The surface covered by the binder is made mostly of β-strands, with a few adjoining loops, and mixes hydrophobic and charged side chains. It belongs to an anti-sigma factor from Acidimicrobiia, possibly a single domain of that protein. The binder is a nanobody, numbered sequentially along its chain. All structures and outcomes here are computed, and none has been tested experimentally.

Target sequence: MSEHPTAESGPPQRTVGLEIPAEFRFVSMARVAAASLAAELDPAIDDLEDLRVAVNELVGILVEAAEGGTILIRMWIEERTIHVSGRCLGEWAPTEPDQLARRILDATVDHHEIGDGAFRMLTHLSAE

Starting nanobody: QVQLVESGGGLVQAGGSLRLSCAASGSIFGVDRMGWYRQAPGKERELVAAIYITGTTNYADSVKGRFTISRDNAKNTVYLQMNSLKPEDTAVYYCNFRPDPRVLLPGEEDDYWGKGTPVTVSS

Folding the sequences together gives this model.
């Protein structure tokens, strides 16, 4: 049973995927990729900095949860909203993000979800 | 196991209003589209309204201007405000949550469905 708006059912034009080792030293690659994708919209500098902070927190949460292996990350843009999703590709241990991480994410992105070795986030990128 | 739970249905006179709500019974991840479908006896299920996580909405022509869909992303809850109700709006109303296939889901890619809430509009 499939019903959806025409514009939102098409493939995203700006989908970026990457796979990184589940180690903190590789988190910067996710930040650079997200910032590079977002830069195509000439975003406000504060939104770009908030995006970097949020990606760092979310990918870091997965690195802490992972029991080796790799993290798959996917990012795309719908209009002026950037989406980032990540998932542990190997074994992982359940981990609850602490209160500070949740407050940082609430302050930096419009929506985030964390659970079961995965995250998703989305945020609006204001024009500069 | 996560179930969607509808509320707010019932019997109302033509011209009246109802507000339907639907929430997940537990944790849910990666939902993009929330929507309401309805099915009258002997008829096929039809889309009434949908709302995407970005706020974009879509309505069936028969309800435009009378029904308003909204959602609360933090609570994973969708609402349908139904005004100026007509007897032809009589149906069982079903809630539907659709995951975004681009989100890297922990396991499930299938839609979630509620069990339905009956709405009867008397003339």
């Amino acid at each position: 049973m499939s019903e959806h708006p025409t514009a939102e059912s098409g493939p995203p034009q700006r989908t970026v995927g990457l796979e990184i080792p589940a180690e903190f030293r590789f988190v910067s690659m996710a930040r650079v990729a997200a910032a590079s994708l977002a830069a195509e919209l000439d975003p406000a500098i504060d939104d770009l900095e908030d995006l970097r902070v949020a990606v760092n927190e979310l990918v870091g949460i997965l690195v802490e949860a992972a029991e080796g292996g790799t993290i798959l990350i996917r990012m795309w843009i719908e209009e002026r909203t950037i989406h980032v999703s990540g998932r542990c590709l190997g074994e992982w241990a359940p981990t609850e993000p602490d209160q500070l991480a949740r407050r940082i994410l609430d302050a930096t992105v419009d929506h985030h979800e964390i659970g079961d070795g995965a995250f998703r986030m989305l945020t609006h990128l204001s024009a500069e | 196991q996560v179930q969607l739970v509808e509320s707010g249905g019932g019997l109302v006179q033509a011209g009246g209003s109802l507000r339907l709500s639907c929430a997940a019974s537990g944790s849910i991840f990666g939902v993009d589209r929330m929507g309401w479908y309805r099915q009258a006896p002997g008829k096929e299920r039809e889309l009434v309204a949908a709302i995407y996580i970005t706020g974009t909405t879509n309505y069936a022509d028969s309800v435009k201007g009378r029904f308003t869909i909204s959602r609360d992303n933090a609570k994973n809850t969708v609402y349908l405000q139904m005004n100026s109700l007509k007897p032809e709006d009589t149906a069982v109303y079903y809630c539907n949550f659709r995951p975004d296939p681009r989100v890297l889901l922990p396991g499930e890619e299938d839609d979630y469905w509620g069990k339905g809430t009956p709405v009867t509009v008397s003339s």

Each step mutates the running best, initially the starting nanobody. Mutated residues are always the binder's, and the residues they contact are the target's.

## Step 1

Arg98Glu + Pro106Thr alters CDR3, where Arg98 has no stable contact and Pro106 rests on target Asp116. Under these mutations, predicted affinity goes up, and both are carried forward. Glu98 hydrogen-bonds to His4 and Thr106 lies against Arg87. The pose shifts, with binder Leu105 replacing Leu104 against target Leu72 and Arg74. Either new contact could contribute.

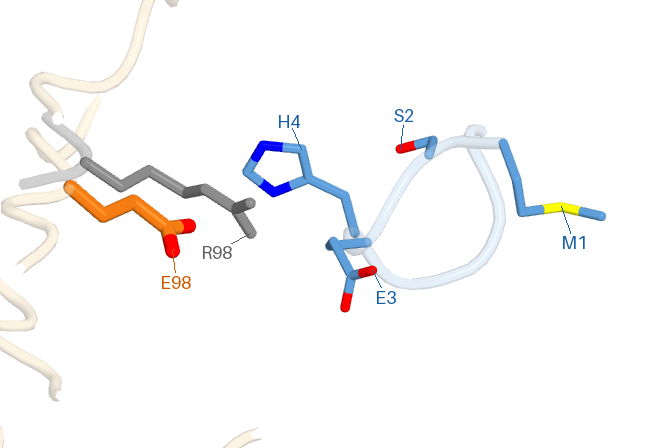
Arg98Glu near target Glu3 and His4, with the old side chain gray, the new one orange and target residues blue. Dashes in these pictures mark polar contacts in a single prediction; the discussion ignores those that don't recur across predictions.

## Step 2

Leu104Pro + Leu105Pro replaces a backbone hydrogen-bond partner of Arg87 and a side chain covering Leu72, Arg74, Gly86 and Arg87. With both prolines in place, the target is predicted to be engaged worse than by the running best. Each contacts only Arg87, so lost hydrophobic coverage is a likely cause.

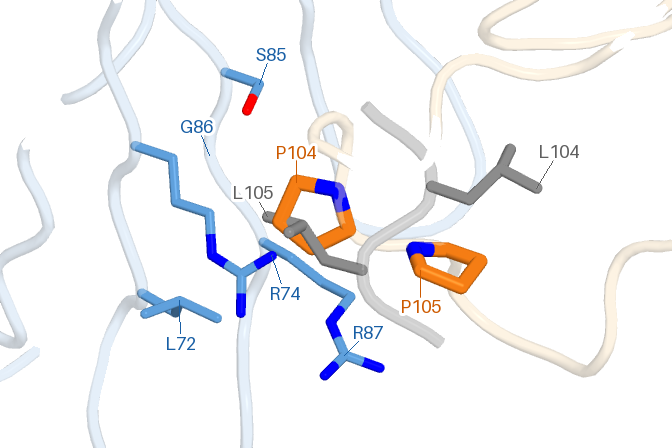
Leu104Pro and Leu105Pro with target Leu72, Arg74 and Arg87.

## Step 3

In Ile53Leu + Val103Glu + Asp111Trp, CDR2's Ile53 touches His111 and Leu122, Val103 touches Trp76 and Arg120, and Asp111 grazes His4. The substitutions sharply reduce predicted affinity. Leu53 keeps its contacts, Trp111 finds none, and Glu103 gains a salt bridge to Arg120 in a shifted pose. Burying a carboxylate beside Trp76 may cost more than the bridge returns.

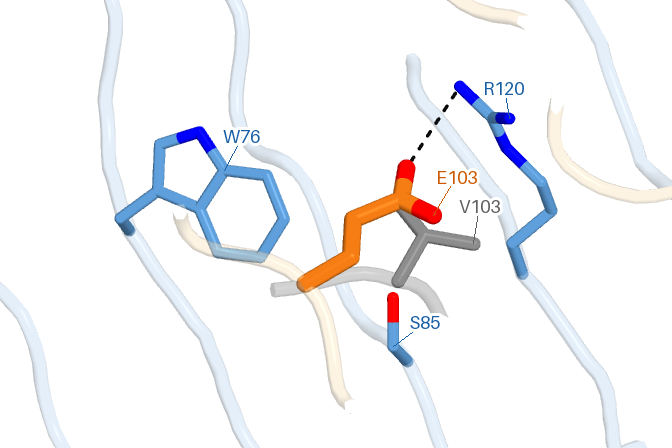
Val103Glu with target Trp76, Ser85 and Arg120.

## Step 4

Phe29Leu + Thr106Trp + Asp111Leu removes a CDR1 ring lying across Glu113, Ala118, Phe119 and Arg120. Thr106 touches Arg87, and Asp111 grazes His4. The variant is predicted to underperform the running best. Leu29 reaches only Glu113, Trp106 merely brushes Arg87, and Leu111 has no partner. The shifted pose also brings binder Asp100 near target Glu78, so lost packing and charge repulsion may both matter.

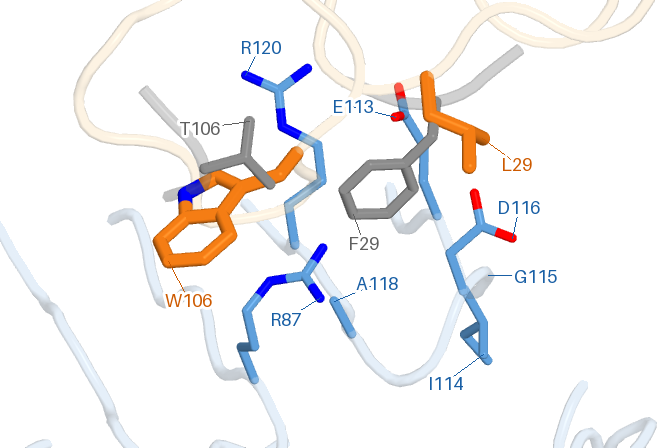
Phe29Leu and Thr106Trp with target Arg87, Glu113 and Arg120.

## Step 5

Arg102Tyr + Val103Asp + Leu105Glu alters the middle of CDR3. Arg102 forms a salt bridge with Glu78 and contacts Pro12, Trp76 and Ser85, while Val103 and Leu105 cover the neighboring strands. This binder is expected to bind much worse. No reliable pose emerges, plausibly because the salt bridge is removed and two hydrophobic side chains become acidic.

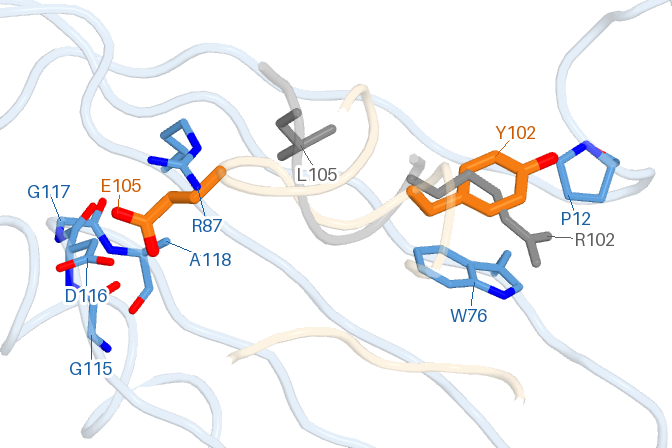
Arg102Tyr and Leu105Glu, overlaid on the earlier pose, with target Pro12, Trp76 and Arg87.

## Step 6

Phe29Met + Arg102Trp replaces the ring on the Glu113 and Phe119 patch and the charged partner of Glu78. Predicted affinity falls steeply. Met29 loses Arg120, while Trp102 spreads over Gly10 to Pro12, Arg74 and Trp76 in a shifted pose. The added packing apparently cannot offset the missing salt bridge and phenyl ring.

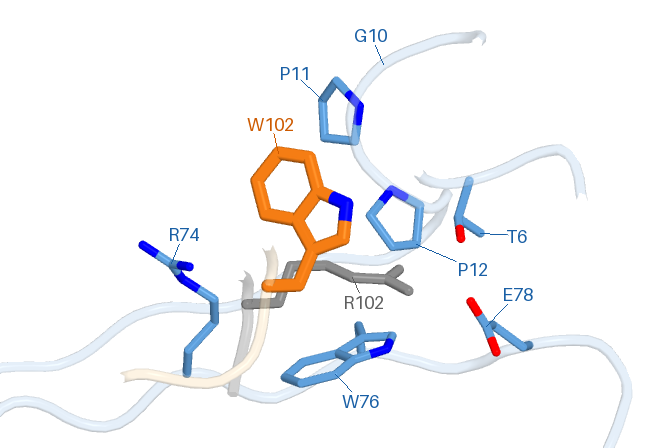
Arg102Trp with target Pro12, Arg74, Trp76 and Glu78.

## Step 7

In Leu104Phe + Leu105Arg + Asp111Glu, Leu104 bonds through backbone to Arg87, Leu105 covers the patch around Leu72, and Asp111 grazes His4. With these in place, modelled engagement is better than for the running best, and all three are kept. The pose shifts so that Phe104 covers Leu72 to Arg74 and Ser85 to Arg87, with a backbone hydrogen bond to Ser85. Arg105 and Glu111 have no stable partners. Seating position 104 on this patch may explain the gain, though no mutation is isolated.

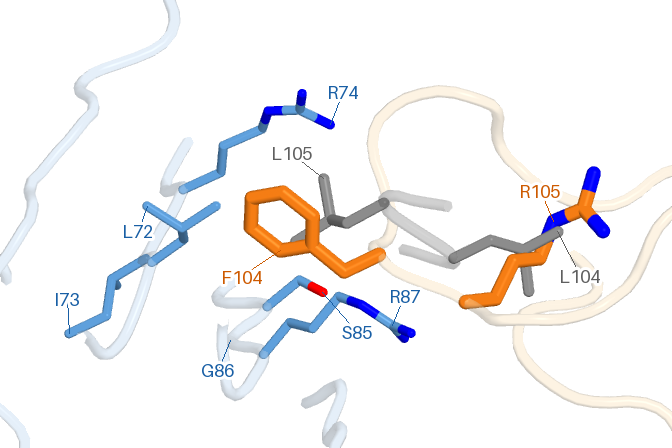
Leu104Phe and Leu105Arg with target Leu72, Arg74, Ser85 and Arg87.

## Step 8

Val103Pro + Thr106Ser + Glu111Asn changes the valine on Trp76 and Arg120, a threonine now hydrogen-bonded to Asp116, and a glutamate without contacts. The substitutions greatly reduce computed affinity. Pro103 exchanges Arg120 for Ser85, Ser106 and Asn111 have no partner, and binder Arg102 loses its backbone bond to Arg74. Proline may distort the loop.

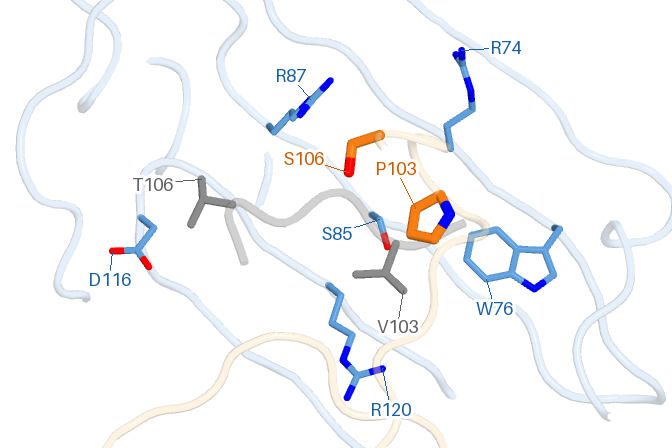
Val103Pro and Thr106Ser with target Trp76, Asp116 and Arg120.

## Step 9

In Gly30Arg + Glu98Ile + Asp100Gly, CDR1's Gly30 makes a backbone hydrogen bond to Glu113, Glu98 no longer contacts the target, and Asp100 skims Trp76 and Arg120. The prediction places this variant far below the running best. It has no dependable pose. Position 30 may lack room for a side chain, or CDR3 may lose its shape.

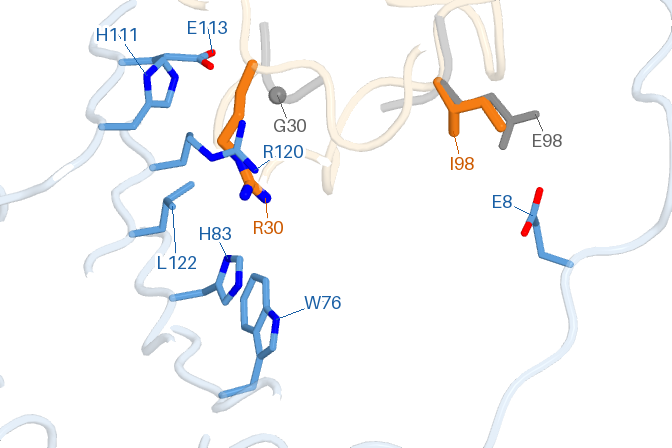
Gly30Arg and Glu98Ile, overlaid on the earlier pose, with target His111, Glu113 and Arg120.

## Step 10

Val31Asn + Asp100Tyr + Phe104Leu alters a CDR1 residue backbone-bonded to Arg120, the lightly touching Asp100, and the ring on the Leu72 patch. The binder is expected to bind far more weakly. The model cannot place it with confidence. Leucine occupies position 104 in earlier docked designs, which points toward the other two mutations.

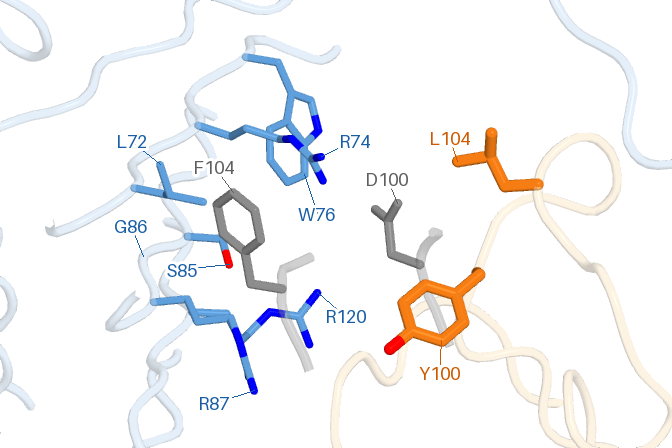
Asp100Tyr and Phe104Leu, overlaid on the earlier pose, with target Leu72, Trp76 and Arg120.

## Step 11

Val31Glu + Asp100Phe changes two residues that both lie by target Arg120. Under this pair, predicted affinity drops sharply. The binding position is again unresolved. Glu31 could be repelled by target Glu113, or a ring at position 100 could crowd Trp76.

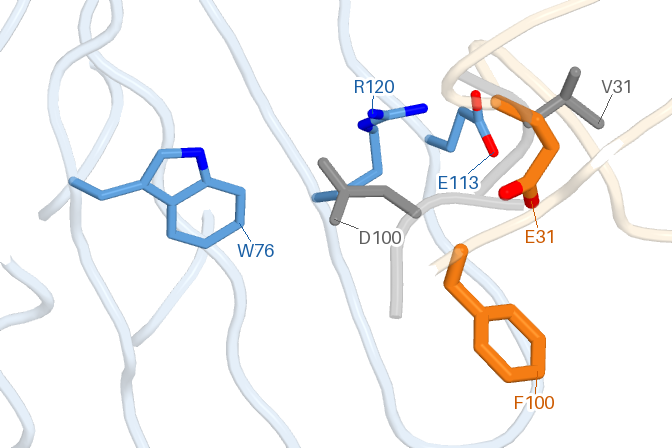
Val31Glu and Asp100Phe, overlaid on the earlier pose, with target Trp76, Glu113 and Arg120.

## Step 12

In Arg102Tyr + Phe104Leu + Thr106Pro, the old residues supply the Glu78 salt bridge, the Leu72 patch contacts and the Asp116 hydrogen bond, respectively. With these mutations, predicted engagement is worse than for the running best. Leu104 keeps every contact, but Tyr102 lies on Pro11, Pro12 and Trp76 without the bridge, and Pro106 only rests on Asp116 and Ala118. The two lost polar interactions are the likely cost.

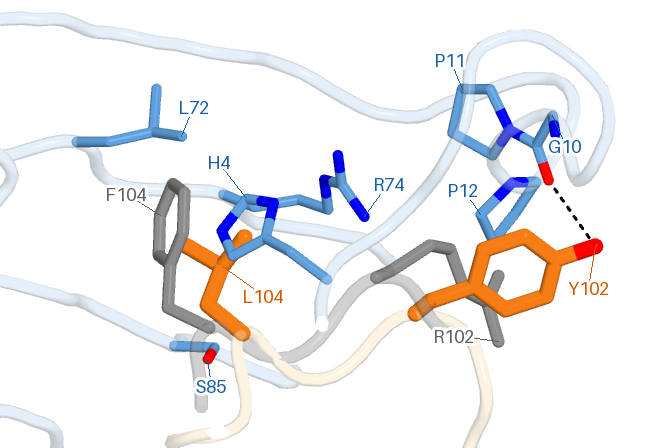
Arg102Tyr and Phe104Leu with target Pro12, Leu72 and Arg74.

## Step 13

Gly30Ile + Thr54Asp + Glu111His changes the glycine bonded to Glu113, a CDR2 threonine touching Thr81, and the unengaged Glu111. The substitutions strongly reduce predicted affinity. No credible pose results. Bulk at position 30 is again suspect, as is an added negative charge near target Glu78.

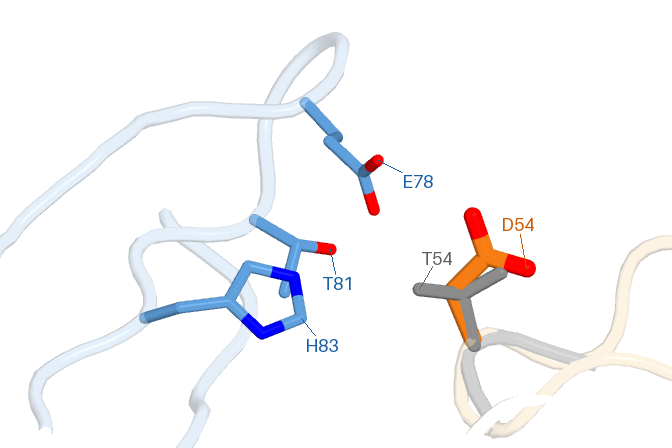
Thr54Asp, overlaid on the earlier pose, with target Glu78, Thr81 and His83.

## Step 14

Phe29Leu + Phe104Leu replaces two rings, one on the Glu113 and Phe119 patch and one on the Leu72 patch. The pair is predicted to underperform the running best. Leu104 preserves its contacts, whereas Leu29 retains only Glu113 and binder Thr54 leaves Thr81. Position 29 is the more probable source of the loss.

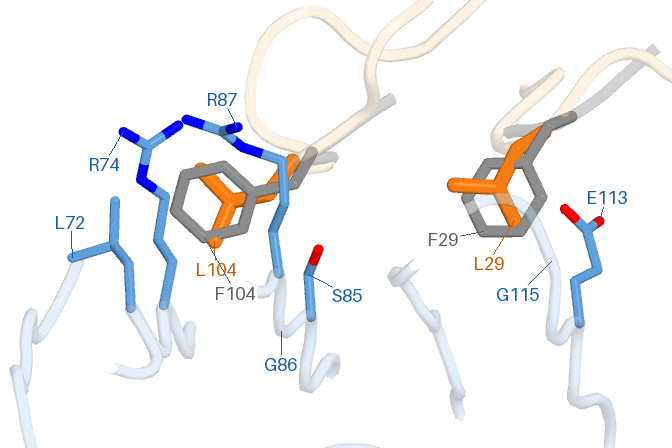
Phe29Leu and Phe104Leu with target Leu72, Arg87 and Glu113.

## Step 15

Asp100Trp + Thr106Phe puts large rings in place of the aspartate skimming Trp76 and Arg120 and the threonine bonded to Asp116. This binder is expected to bind much worse. It finds no convincing placement, perhaps because neither site accommodates such bulk.

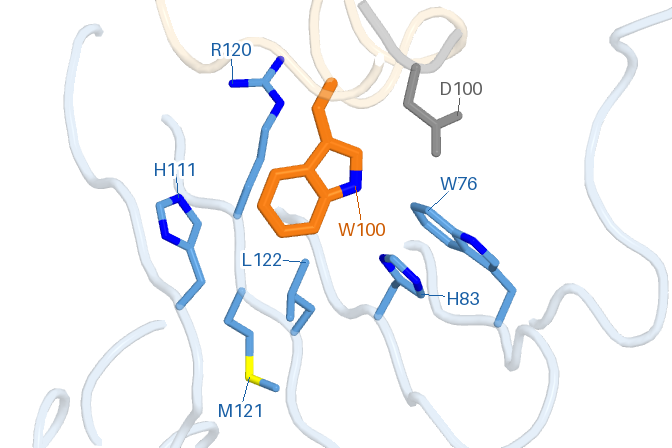
Asp100Trp with target Trp76, His83 and Arg120.

## Step 16

In Tyr52Thr + Phe104Leu + Asp110Glu, CDR2's Tyr52 and CDR3's Asp110 have no stable contacts, and Phe104 covers the Leu72 patch. Under these mutations, predicted affinity goes up, and the variant becomes the running best. Leu104 matches the ring's contacts, while Thr52 and Glu110 make none. In the shifted pose, binder Thr106 gains Trp92, Gly117 and a hydrogen bond to the Asp116 backbone, although Val103 leaves Trp76. The benefit seems indirect, and the contacts do not identify the responsible mutation.

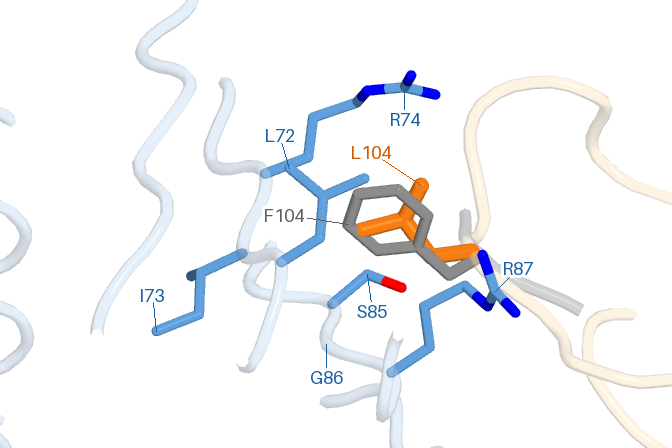
Phe104Leu with target Leu72 to Arg74 and Ser85 to Arg87.

## Step 17

In Phe29Asp + Asp100Glu + Val103Ala, Phe29 spans Glu113 to Gly115 and Ala118 to Arg120, Asp100 skims His4, Trp76 and Arg120, and Val103 touches Arg120. With these in place, predicted engagement is far worse than for the running best. The pose is undetermined. Exchanging a broad hydrophobic contact for a charge beside Glu113 is a plausible cause.

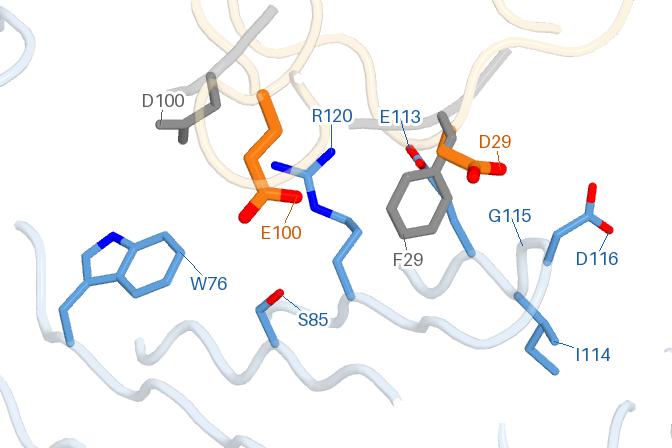
Phe29Asp and Asp100Glu, overlaid on the earlier pose, with target Trp76, Glu113 and Arg120.

## Final design and target preferences

The overall best comes from step 16 and carries Tyr52Thr + Arg98Glu + Leu105Arg + Pro106Thr + Asp110Glu + Asp111Glu, with position 104 back to leucine. Its interface is modelled confidently, and it is predicted to bind far better than the starting nanobody.

Final nanobody: QVQLVESGGGLVQAGGSLRLSCAASGSIFGVDRMGWYRQAPGKERELVAAITITGTTNYADSVKGRFTISRDNAKNTVYLQMNSLKPEDTAVYYCNFEPDPRVLRTGEEEEYWGKGTPVTVSS

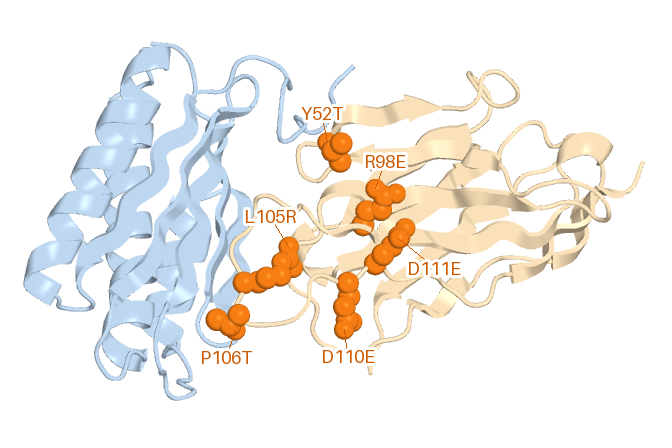
The final complex, with the target pale blue, the binder pale orange and side chains that differ from the start as orange spheres.

Because mutations come in groups, the preferences at single positions are inferences. In CDR1, the predictions favor a phenyl ring at position 29, followed by Gly30 and Val31, whose backbone bonds reach target Glu113 and Arg120. Binder Ile53, Thr54 and framework Asn73 add contacts around target Thr81, His111 and Leu122.

In CDR3, they favor a positive arginine at 102 to pair with target Glu78, a compact hydrophobic valine at 103, and leucine or phenylalanine at 104 on the Leu72 patch. Arg105 contributes a backbone bond to target Arg87, and threonine at 106 suits the Asp116 loop, offering both a hydroxyl and modest packing.

The predictions disfavor replacing Phe29 or Arg102, adding a side chain at 30, polar residues at 31, acids or proline at 103, paired prolines at 104 and 105, and large rings at 106. They also favor leaving Asp100 alone: it makes little contact, yet every variant that changes it lacks a reliable pose.